Target, the CRISPR-associated endoribonuclease Cas2 from Eubacteriales: MRVIVFFDLPVLTESNRREYRTFRKFLIKSGFMMVQESVYCKLAQNSSVADIVVDNIKKNKPPEGLVQVLRVTEKQYNKMDFIVGEIIYVQ

Starting nanobody binder, numbered sequentially along the chain: QVQLQESGGGLVQAGGSLRLSCAASGSTVRNKVITWYRQAPGKQREWVATMFRLNLTFYASSVEGRFTLSRDNAKNTVYLQMNSLKPEDTAVYYCNLVANAREYWGQGTQVTVSS

Predicted structure:
Amino acid sequence: MRVIVFFDLPVLTESNRREYRTFRKFLIKSGFMMVQESVYCKLAQNSSVADIVVDNIKKNKPPEGLVQVLRVTEKQYNKMDFIVGEIIYVQ
Amino acid sequence: QVQLQESGGGLVQAGGSLRLSCAASGSTVRNKVITWYRQAPGKQREWVATMFRLNLTFYASSVEGRFTLSRDNAKNTVYLQMNSLKPEDTAVYYCNLVANAREYWGQGTQVTVSS
């Protein structure tokens, strides 16, 4: 299964921007990969591992903002369509 | 003030279709995280589908292949197209938008699927 963490953090103050960078660094160091801006994903072999991953995120959450987690199966994740520009674009 | 208004719910026979709408004001739907949840009486709220930036979309296994989430930025509205409806899909459906580091919820729209 995949643990998808996504967030909306304030960036108005220098402290806000530092906490943003700190949280991103924590996710990368913890083995998350960026899917898109502010959306990160990590593979978890089962629900028990996913619980540990989520608990670690809770322990490291930034002081302000919103951090959310979605758990999906490999089947759900592999059905993800990622389209940039219309495929029907003609030269 | 961000507000969400769901509509399009109603009574439908099993196998039928409905399109739910979530109209936003006070925020755009463009490049926002949009989620639909549903809640049947006496049950916990259930995740249905989420659309991320760039229309990256995930569905609960119970609705995969039957429901399609989309957004119309010009109308500032998100849609949940529900096909092949089952009695198990009966619930109040809630739209959720993330903006300004906050969640916003609509009041919900009732969907009832009769056998």
């Amino acid at each position: 299964m995949r643990v998808i963490v996504f967030f909306d953090l304030p960036v108005l103050t220098e402290s806000n921007r530092r906490e943003y960078r700190t949280f991103r660094k924590f996710l990368i160091k913890s083995g998350f990969m960026m899917v898109q801006e502010s959306v990160y994903c990590k593979l978890a072999q089962n629900s028990s591992v996913a619980d540990i991953v989520v608990d670690n995120i809770k322990k490291n959450k930034p002081p302000e903002g919103l951090v959310q987690v979605l758990r999906v199966t490999e089947k759900q994740y592999n059905k993800m369509d990622f389209i940039v520009g219309e495929i029907i674009y003609v030269q | 003030q961000v507000q969400l208004q769901e509509s399009g719910g109603g009574l439908v026979q099993a196998g039928g279709s409905l399109r739910l709408s979530c109209a936003a004001s006070g925020s755009t739907v463009r490049n926002k995280v949009i989620t639909w949840y549903r809640q049947a009486p006496g049950k916990q709220r259930e995740w249905v589908a989420t659309m991320f930036r760039l229309n990256l979309t995930f569905y609960a296994s119970s609705v995969e292949g039957r429901f399609t989430l989309s957004r119309d930025n010009a109308k500032n509205t998100v849609y949940l197209q529900m096909n092949s409806l089952k009695p198990e899909d009966t619930a109040v459906y809630y739209c959720n938008l993330v903006a300004n580091a906050r969640e916003y919820w609509g009041q919900g729209t009732q969907v009832t699927v009769s056998s």

All structures and outcomes below were computed rather than measured, and remain unverified predictions.

## Variant 1: F52→I and A101→R

F52→I in CDR2 and A101→R in CDR3 were together predicted to disfavor binding relative to the starting design. F52 had packed against target F6 and V39, while A101 had contacted target D8 and G65, with a backbone hydrogen bond to D8. The variant could not be placed reliably on the target, and neither substitution could be singled out. The starting design remained the baseline.

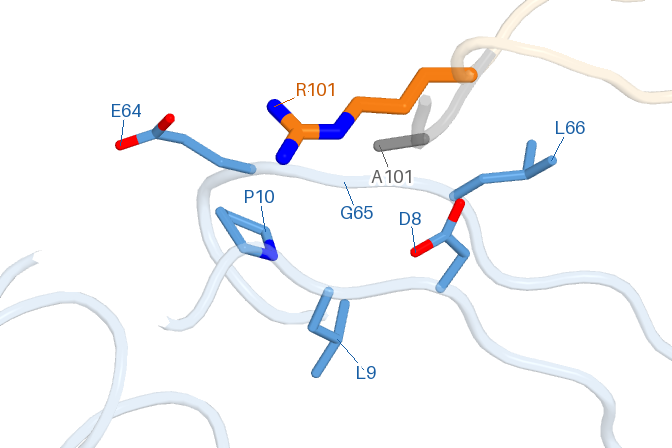
A101→R beside target D8, G65 and L66, with the old side chain gray, the new one orange and target residues blue. The close-ups each come from a single predicted structure, whose polar contacts are dashed; the description keeps to bonds found in a majority of the models.

## Variant 2: F58→W

The F58→W variant was predicted to bind less strongly than the baseline and was set aside. In CDR2, F58 had rested on target I4, Y77 and M80. Tryptophan gave no dependable model of the complex, perhaps because this largely hydrophobic patch lacked room for a bigger ring.

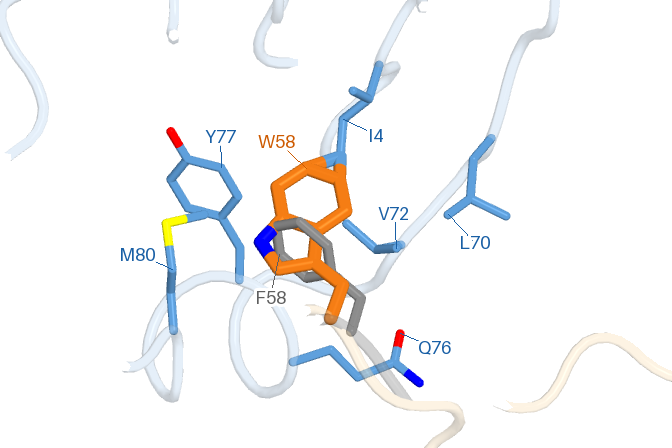
F58→W with target I4, Y77 and M80.

## Variant 3: V33→F and A101→W

Modeling suggested that V33→F in CDR1, combined with A101→W, greatly tightened binding. V33 had reached only target F6, whereas phenylalanine also met F7 and V39. W101 kept the backbone hydrogen bond and packing at target D8, traded G65 for L9, P10 and L12, and hydrogen-bonded to the L9 backbone. Binder F52 also gained target I4, and binder R53 bonded to the target E37 backbone.

Both rings plausibly buried nonpolar surface that the smaller side chains had left open, although their contributions were not separated. The pair became the baseline.

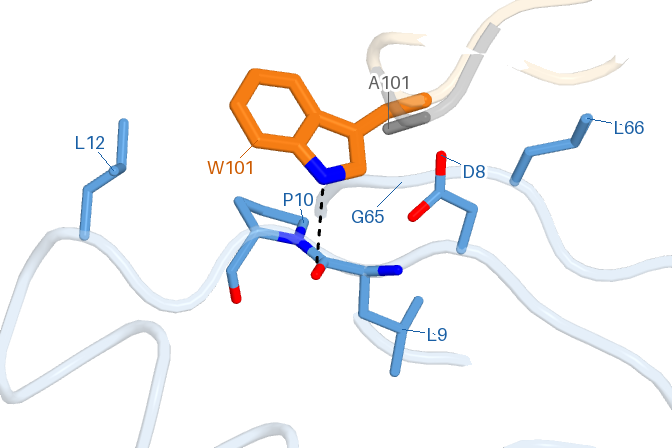
A101→W with target D8, L9, P10 and L12.

## Variant 4: F52→W

Against the new baseline, F52→W was predicted to be far worse and was not retained. F52 had sat on target I4, F6 and V39, but the tryptophan variant had no reliable binding mode. These strand residues may have suited the shape of a phenyl ring too closely to accept an indole.

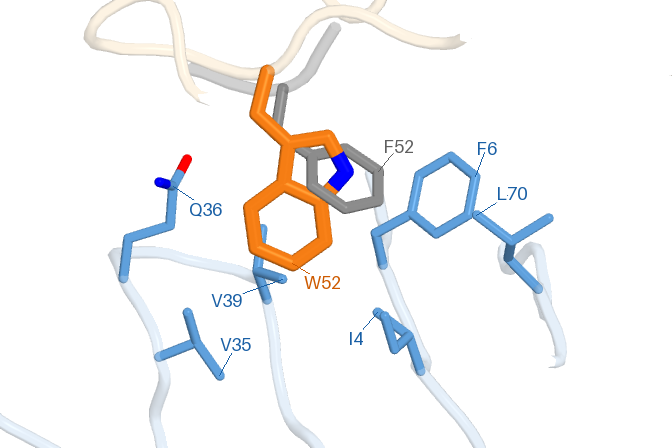
F52→W, laid onto the earlier design's pose, with target I4, F6 and V39.

## Variant 5: L54→I and W101→N

With L54→I in CDR2 and W101→N, predicted binding dropped sharply, and the baseline stood. L54 had only grazed target Q36, whereas W101 had covered the target loop around L9, P10 and L12. No convincing complex emerged. Removing the large ring was the likelier cause, though it was not tested alone.

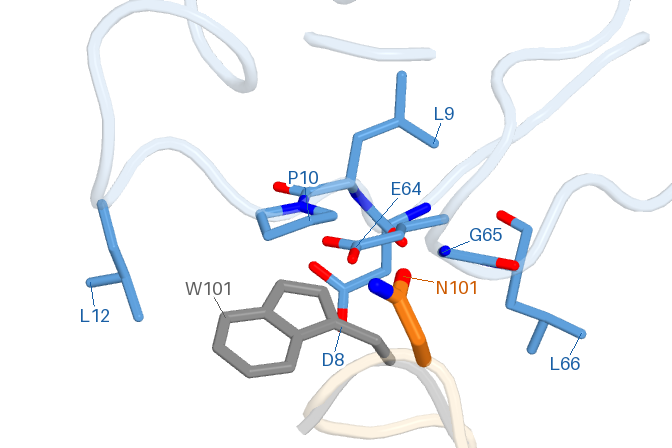
W101→N, laid onto the earlier design's pose, with target D8, L9, P10 and L12.

## Variant 6: F58→L

Once F58→L was made, the binder was expected to grip the target more tightly, and this became the baseline. F58 had touched target I4, L70, V72, Q76, Y77 and M80; leucine kept only M80. However, binder W47 gained packing on target V72, and binder T50 on target F6. A smaller side chain may have let its neighbors settle closer, consistent with the poorer prediction for tryptophan here.

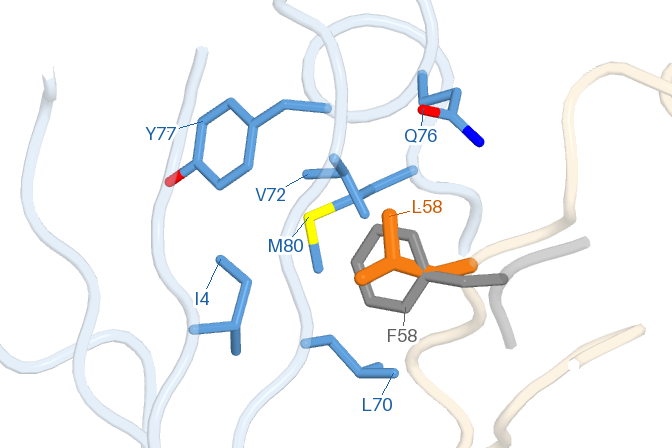
F58→L with target I4, L70, V72, Q76, Y77 and M80.

## Variant 7: F33→Y and L56→F

F33→Y with L56→F in CDR2 was predicted to disfavor binding strongly, and neither was kept. Y33 preserved packing on target F6, F7 and V39 and added hydrogen bonds to the F7 and S38 backbone. Residue 56 retained target M80 but exchanged F82 for V35. Binder E103 lost its hydrogen bond to target Q68 and packed on L66. The cost of burying a hydroxyl, or crowding at position 56, may have contributed, but the contacts did not explain so large a decline.

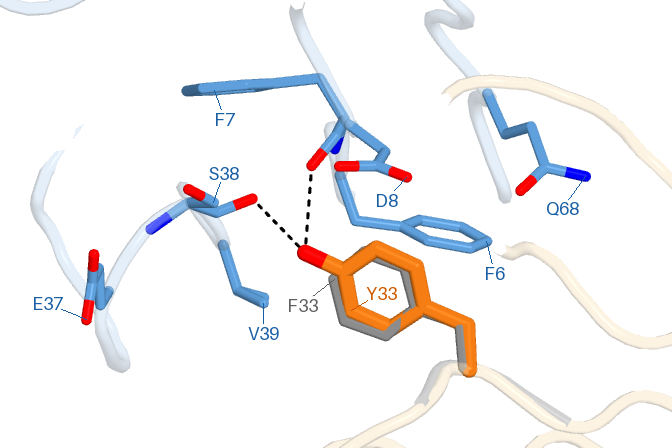
F33→Y with target F6, F7, S38 and V39.

## Variant 8: F33→L

The F33→L variant was expected to bind much less strongly and was discarded. F33 had packed on target F6, F7 and V39, and leucine left the binder's position uncertain. Hydrophobicity alone appeared insufficient here, and the ring's flat face and reach likely mattered.

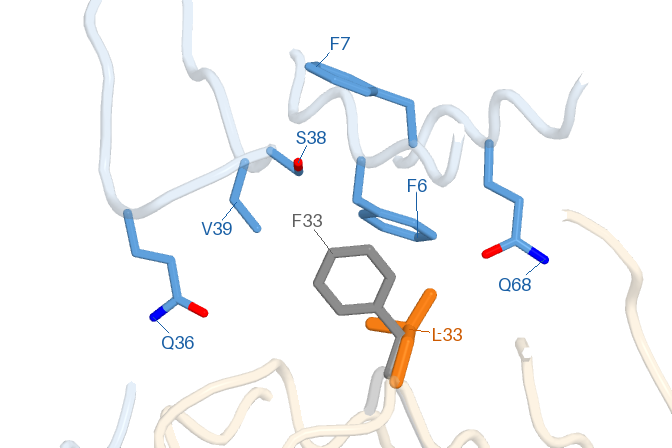
F33→L with target F6, F7 and V39.

## Variant 9: N55→L and Y59→Q

The modeled complex suggested that N55→L and Y59→Q, both in CDR2, loosened binding, so the baseline was unchanged. N55 had brushed target D81, I83 and V84, and leucine brushed only D81. Q59 kept the hydrogen bond to target Q76, which used the binder's backbone. Binder R53 gained a salt bridge to target D8, while binder E103 traded its bond to target Q68 for packing on L66. These mixed changes offered no clear cause.

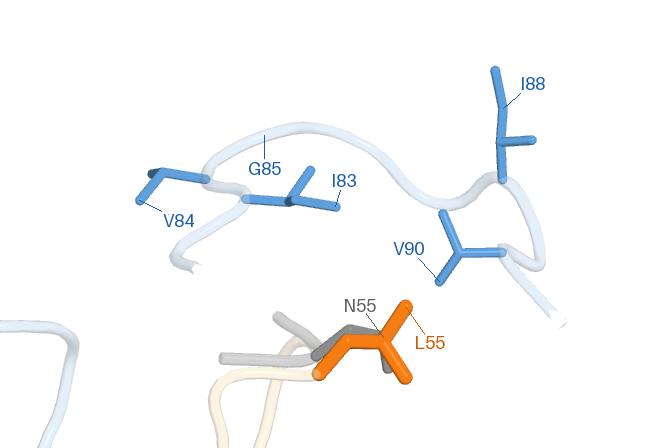
N55→L with target I83, V84 and G85.

## Variant 10: R102→K

R102→K in CDR3 was computed to be roughly equivalent to the baseline and was not adopted. Both side chains made only marginal contact with target L66, although binder F52 lost its packing on target I4. Preserving the charge at a peripheral position presumably changed little.

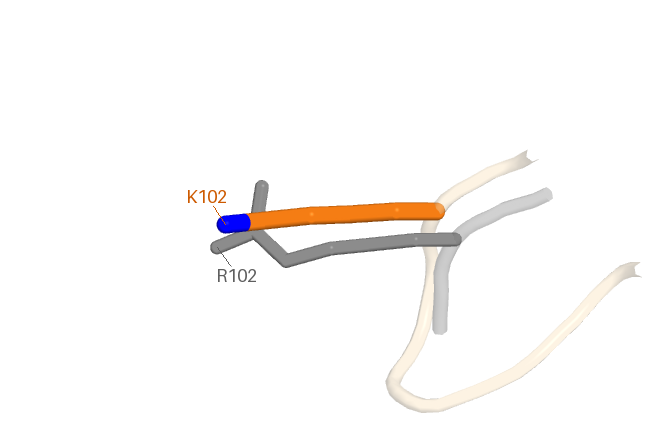
R102→K, with no target residue close enough to be drawn.

## Variant 11: V98→T

Given V98→T in CDR3, predicted binding stayed about level, and valine was retained. The similarly shaped threonine still packed on target D8 and L66 and added a hydrogen bond to Q68. Binder N100 gained a backbone bond to target D8, and binder E103 packed on target L66. However, E103 lost its bond to target Q68, and binder F52 lost target I4. The gains and losses may have canceled.

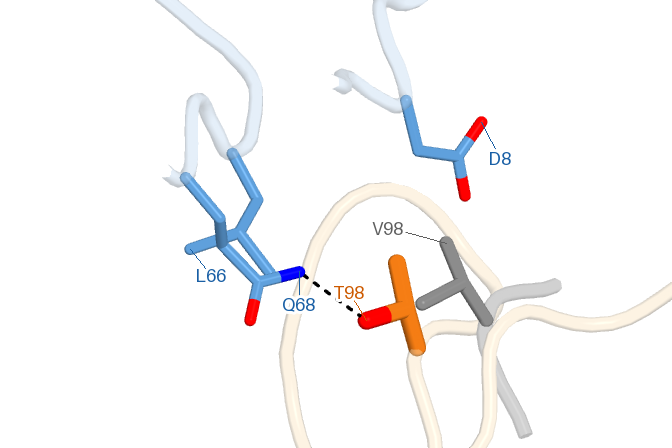
V98→T with target D8, L66 and Q68.

## Variant 12: L54→K and T57→N

After L54→K and T57→N in CDR2, the binder was expected to hold the target far more loosely, and both were dropped. L54 had lain lightly against target F82, and T57 against target M80 and D81. No trustworthy arrangement was found for the variant. Such faint contacts did not account for the loss, and an altered CDR2 conformation was one possibility.

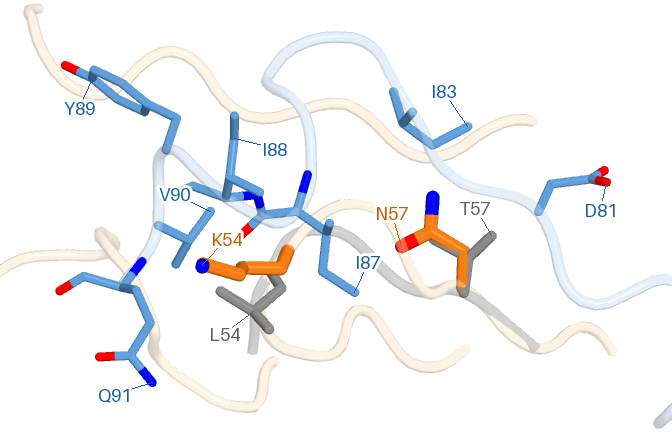
L54→K and T57→N, laid onto the earlier design's pose, with target D81, I83 and I87.

## Variant 13: N96→Q and V98→A

N96→Q and V98→A in CDR3 were jointly predicted to favor binding and were carried into the baseline. N96 had scarcely reached target Q68, whereas the longer glutamine hydrogen-bonded to it. Alanine reduced the packing on target D8 and L66 to light contact. Binder E103 gave up its bond to target Q68 and packed on L66. The smaller residue 98 may have made room for glutamine, but neither substitution was tested alone.

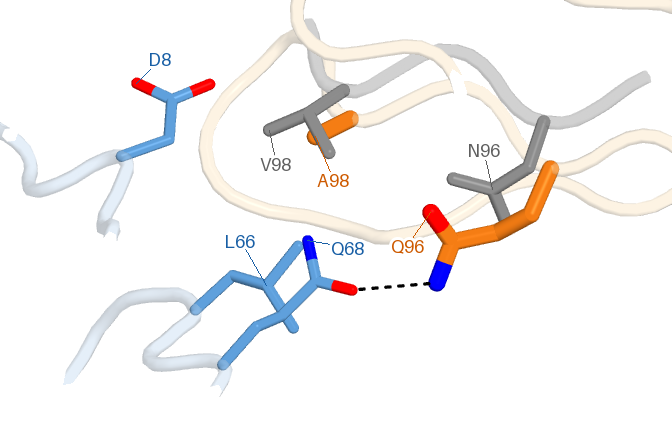
N96→Q and V98→A with target D8, L66 and Q68.

## Variant 14: F33→I and L54→F

The variant carrying F33→I and L54→F was predicted to bind less strongly and was not pursued. F33 had contacted target F6, F7, S38 and V39, but isoleucine kept only F6. Residue 54, previously without steady contact, just reached target Q36. Binder W101 gained a backbone-to-backbone bond with target L66, but binder T50 and R53 lost packing on target F6 and Q36, respectively, and binder S61 lost its bond to target Q76. As with F33→L, losing the ring was a plausible cause, though not isolated here.

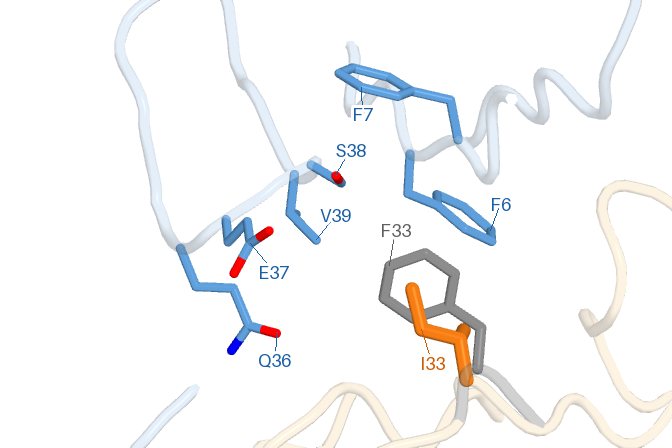
F33→I with target F6, F7, S38 and V39.

## Variant 15: L56→W and A98→I

Modeling indicated that L56→W with A98→I greatly loosened binding, so the baseline stood. Residue 56 spread from target M80 onto V35, Q36, F82, E86 and I87. Unlike alanine, I98 packed on target F6, D8, L66 and Q68. However, binder F33 lost target F7, binder Q96 lost its bond to target Q68, and binder E103 lost target L66. The added bulk may have displaced more useful interactions.

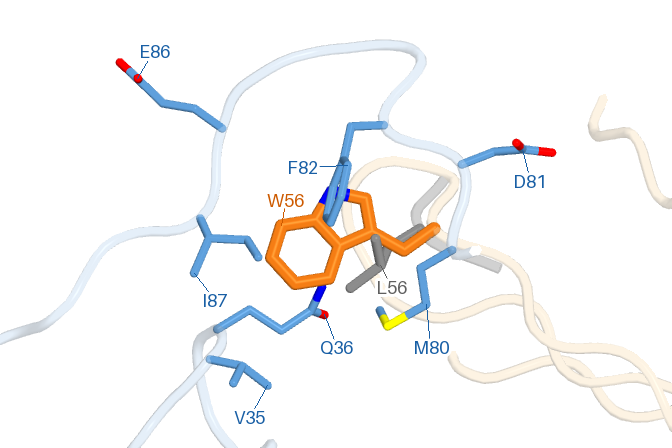
L56→W with target V35, Q36, M80, F82, E86 and I87.

## Variant 16: F52→I

Relative to the baseline, F52→I was predicted to be far worse and was rejected. F52 had spanned target I4, F6, V39 and M80, and isoleucine yielded no credible complex. Together with F52→W, this suggested that the site needed the particular size and shape of phenylalanine.

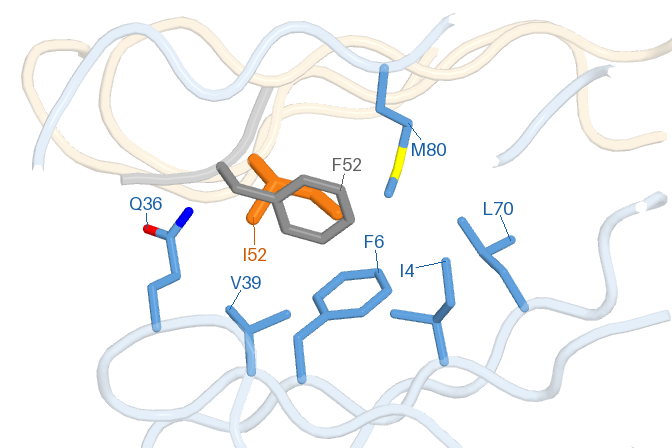
F52→I with target I4, F6, V39 and M80.

## Final design and target preferences

The best design was variant 13, carrying V33→F, F58→L, N96→Q, V98→A and A101→W. Its interface was modeled with confidence, and its predicted binding was far better than that of the starting design.

Final sequence: QVQLQESGGGLVQAGGSLRLSCAASGSTVRNKFITWYRQAPGKQREWVATMFRLNLTLYASSVEGRFTLSRDNAKNTVYLQMNSLKPEDTAVYYCQLAANWREYWGQGTQVTVSS

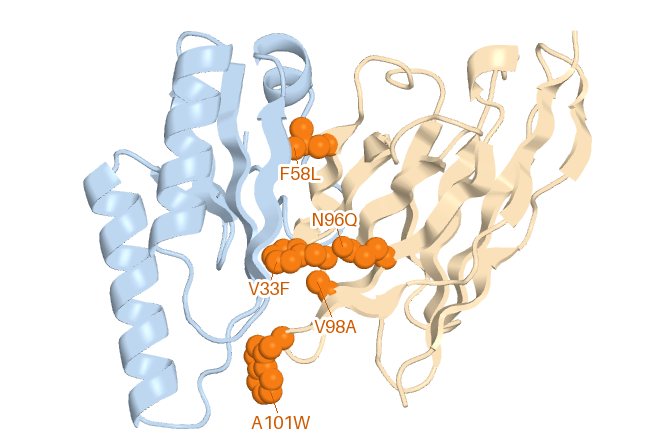
The whole final complex, with the target pale blue, the binder pale orange and side chains that differ from the start as orange spheres.

The predictions favored phenylalanine at binder positions 33 and 52, covering the hydrophobic target surface around F6 and V39. They also favored tryptophan at binder position 101, against the target loop from D8 to L12, although it was never varied alone. Leucine was preferred to aromatic rings at binder position 58, beside target M80, and binder Q96 paired with A98 suited target Q68. Supporting contacts, not tested individually, joined binder W47 to target L70 and V72, binder R53 to target Q36 and E37, and the binder Y59 backbone to target Q76.

The predictions argued against aliphatic residues at binder position 33, isoleucine or tryptophan at 52, and tryptophan at 58. Tyrosine at 33, aromatic rings at 56 and isoleucine at 98 also warranted caution, though each appeared only in a pair. Overall, the models favored well-fitted rings at the main hydrophobic sites with modest side chains around them, and extra bulk or hydrogen bonds did not reliably help.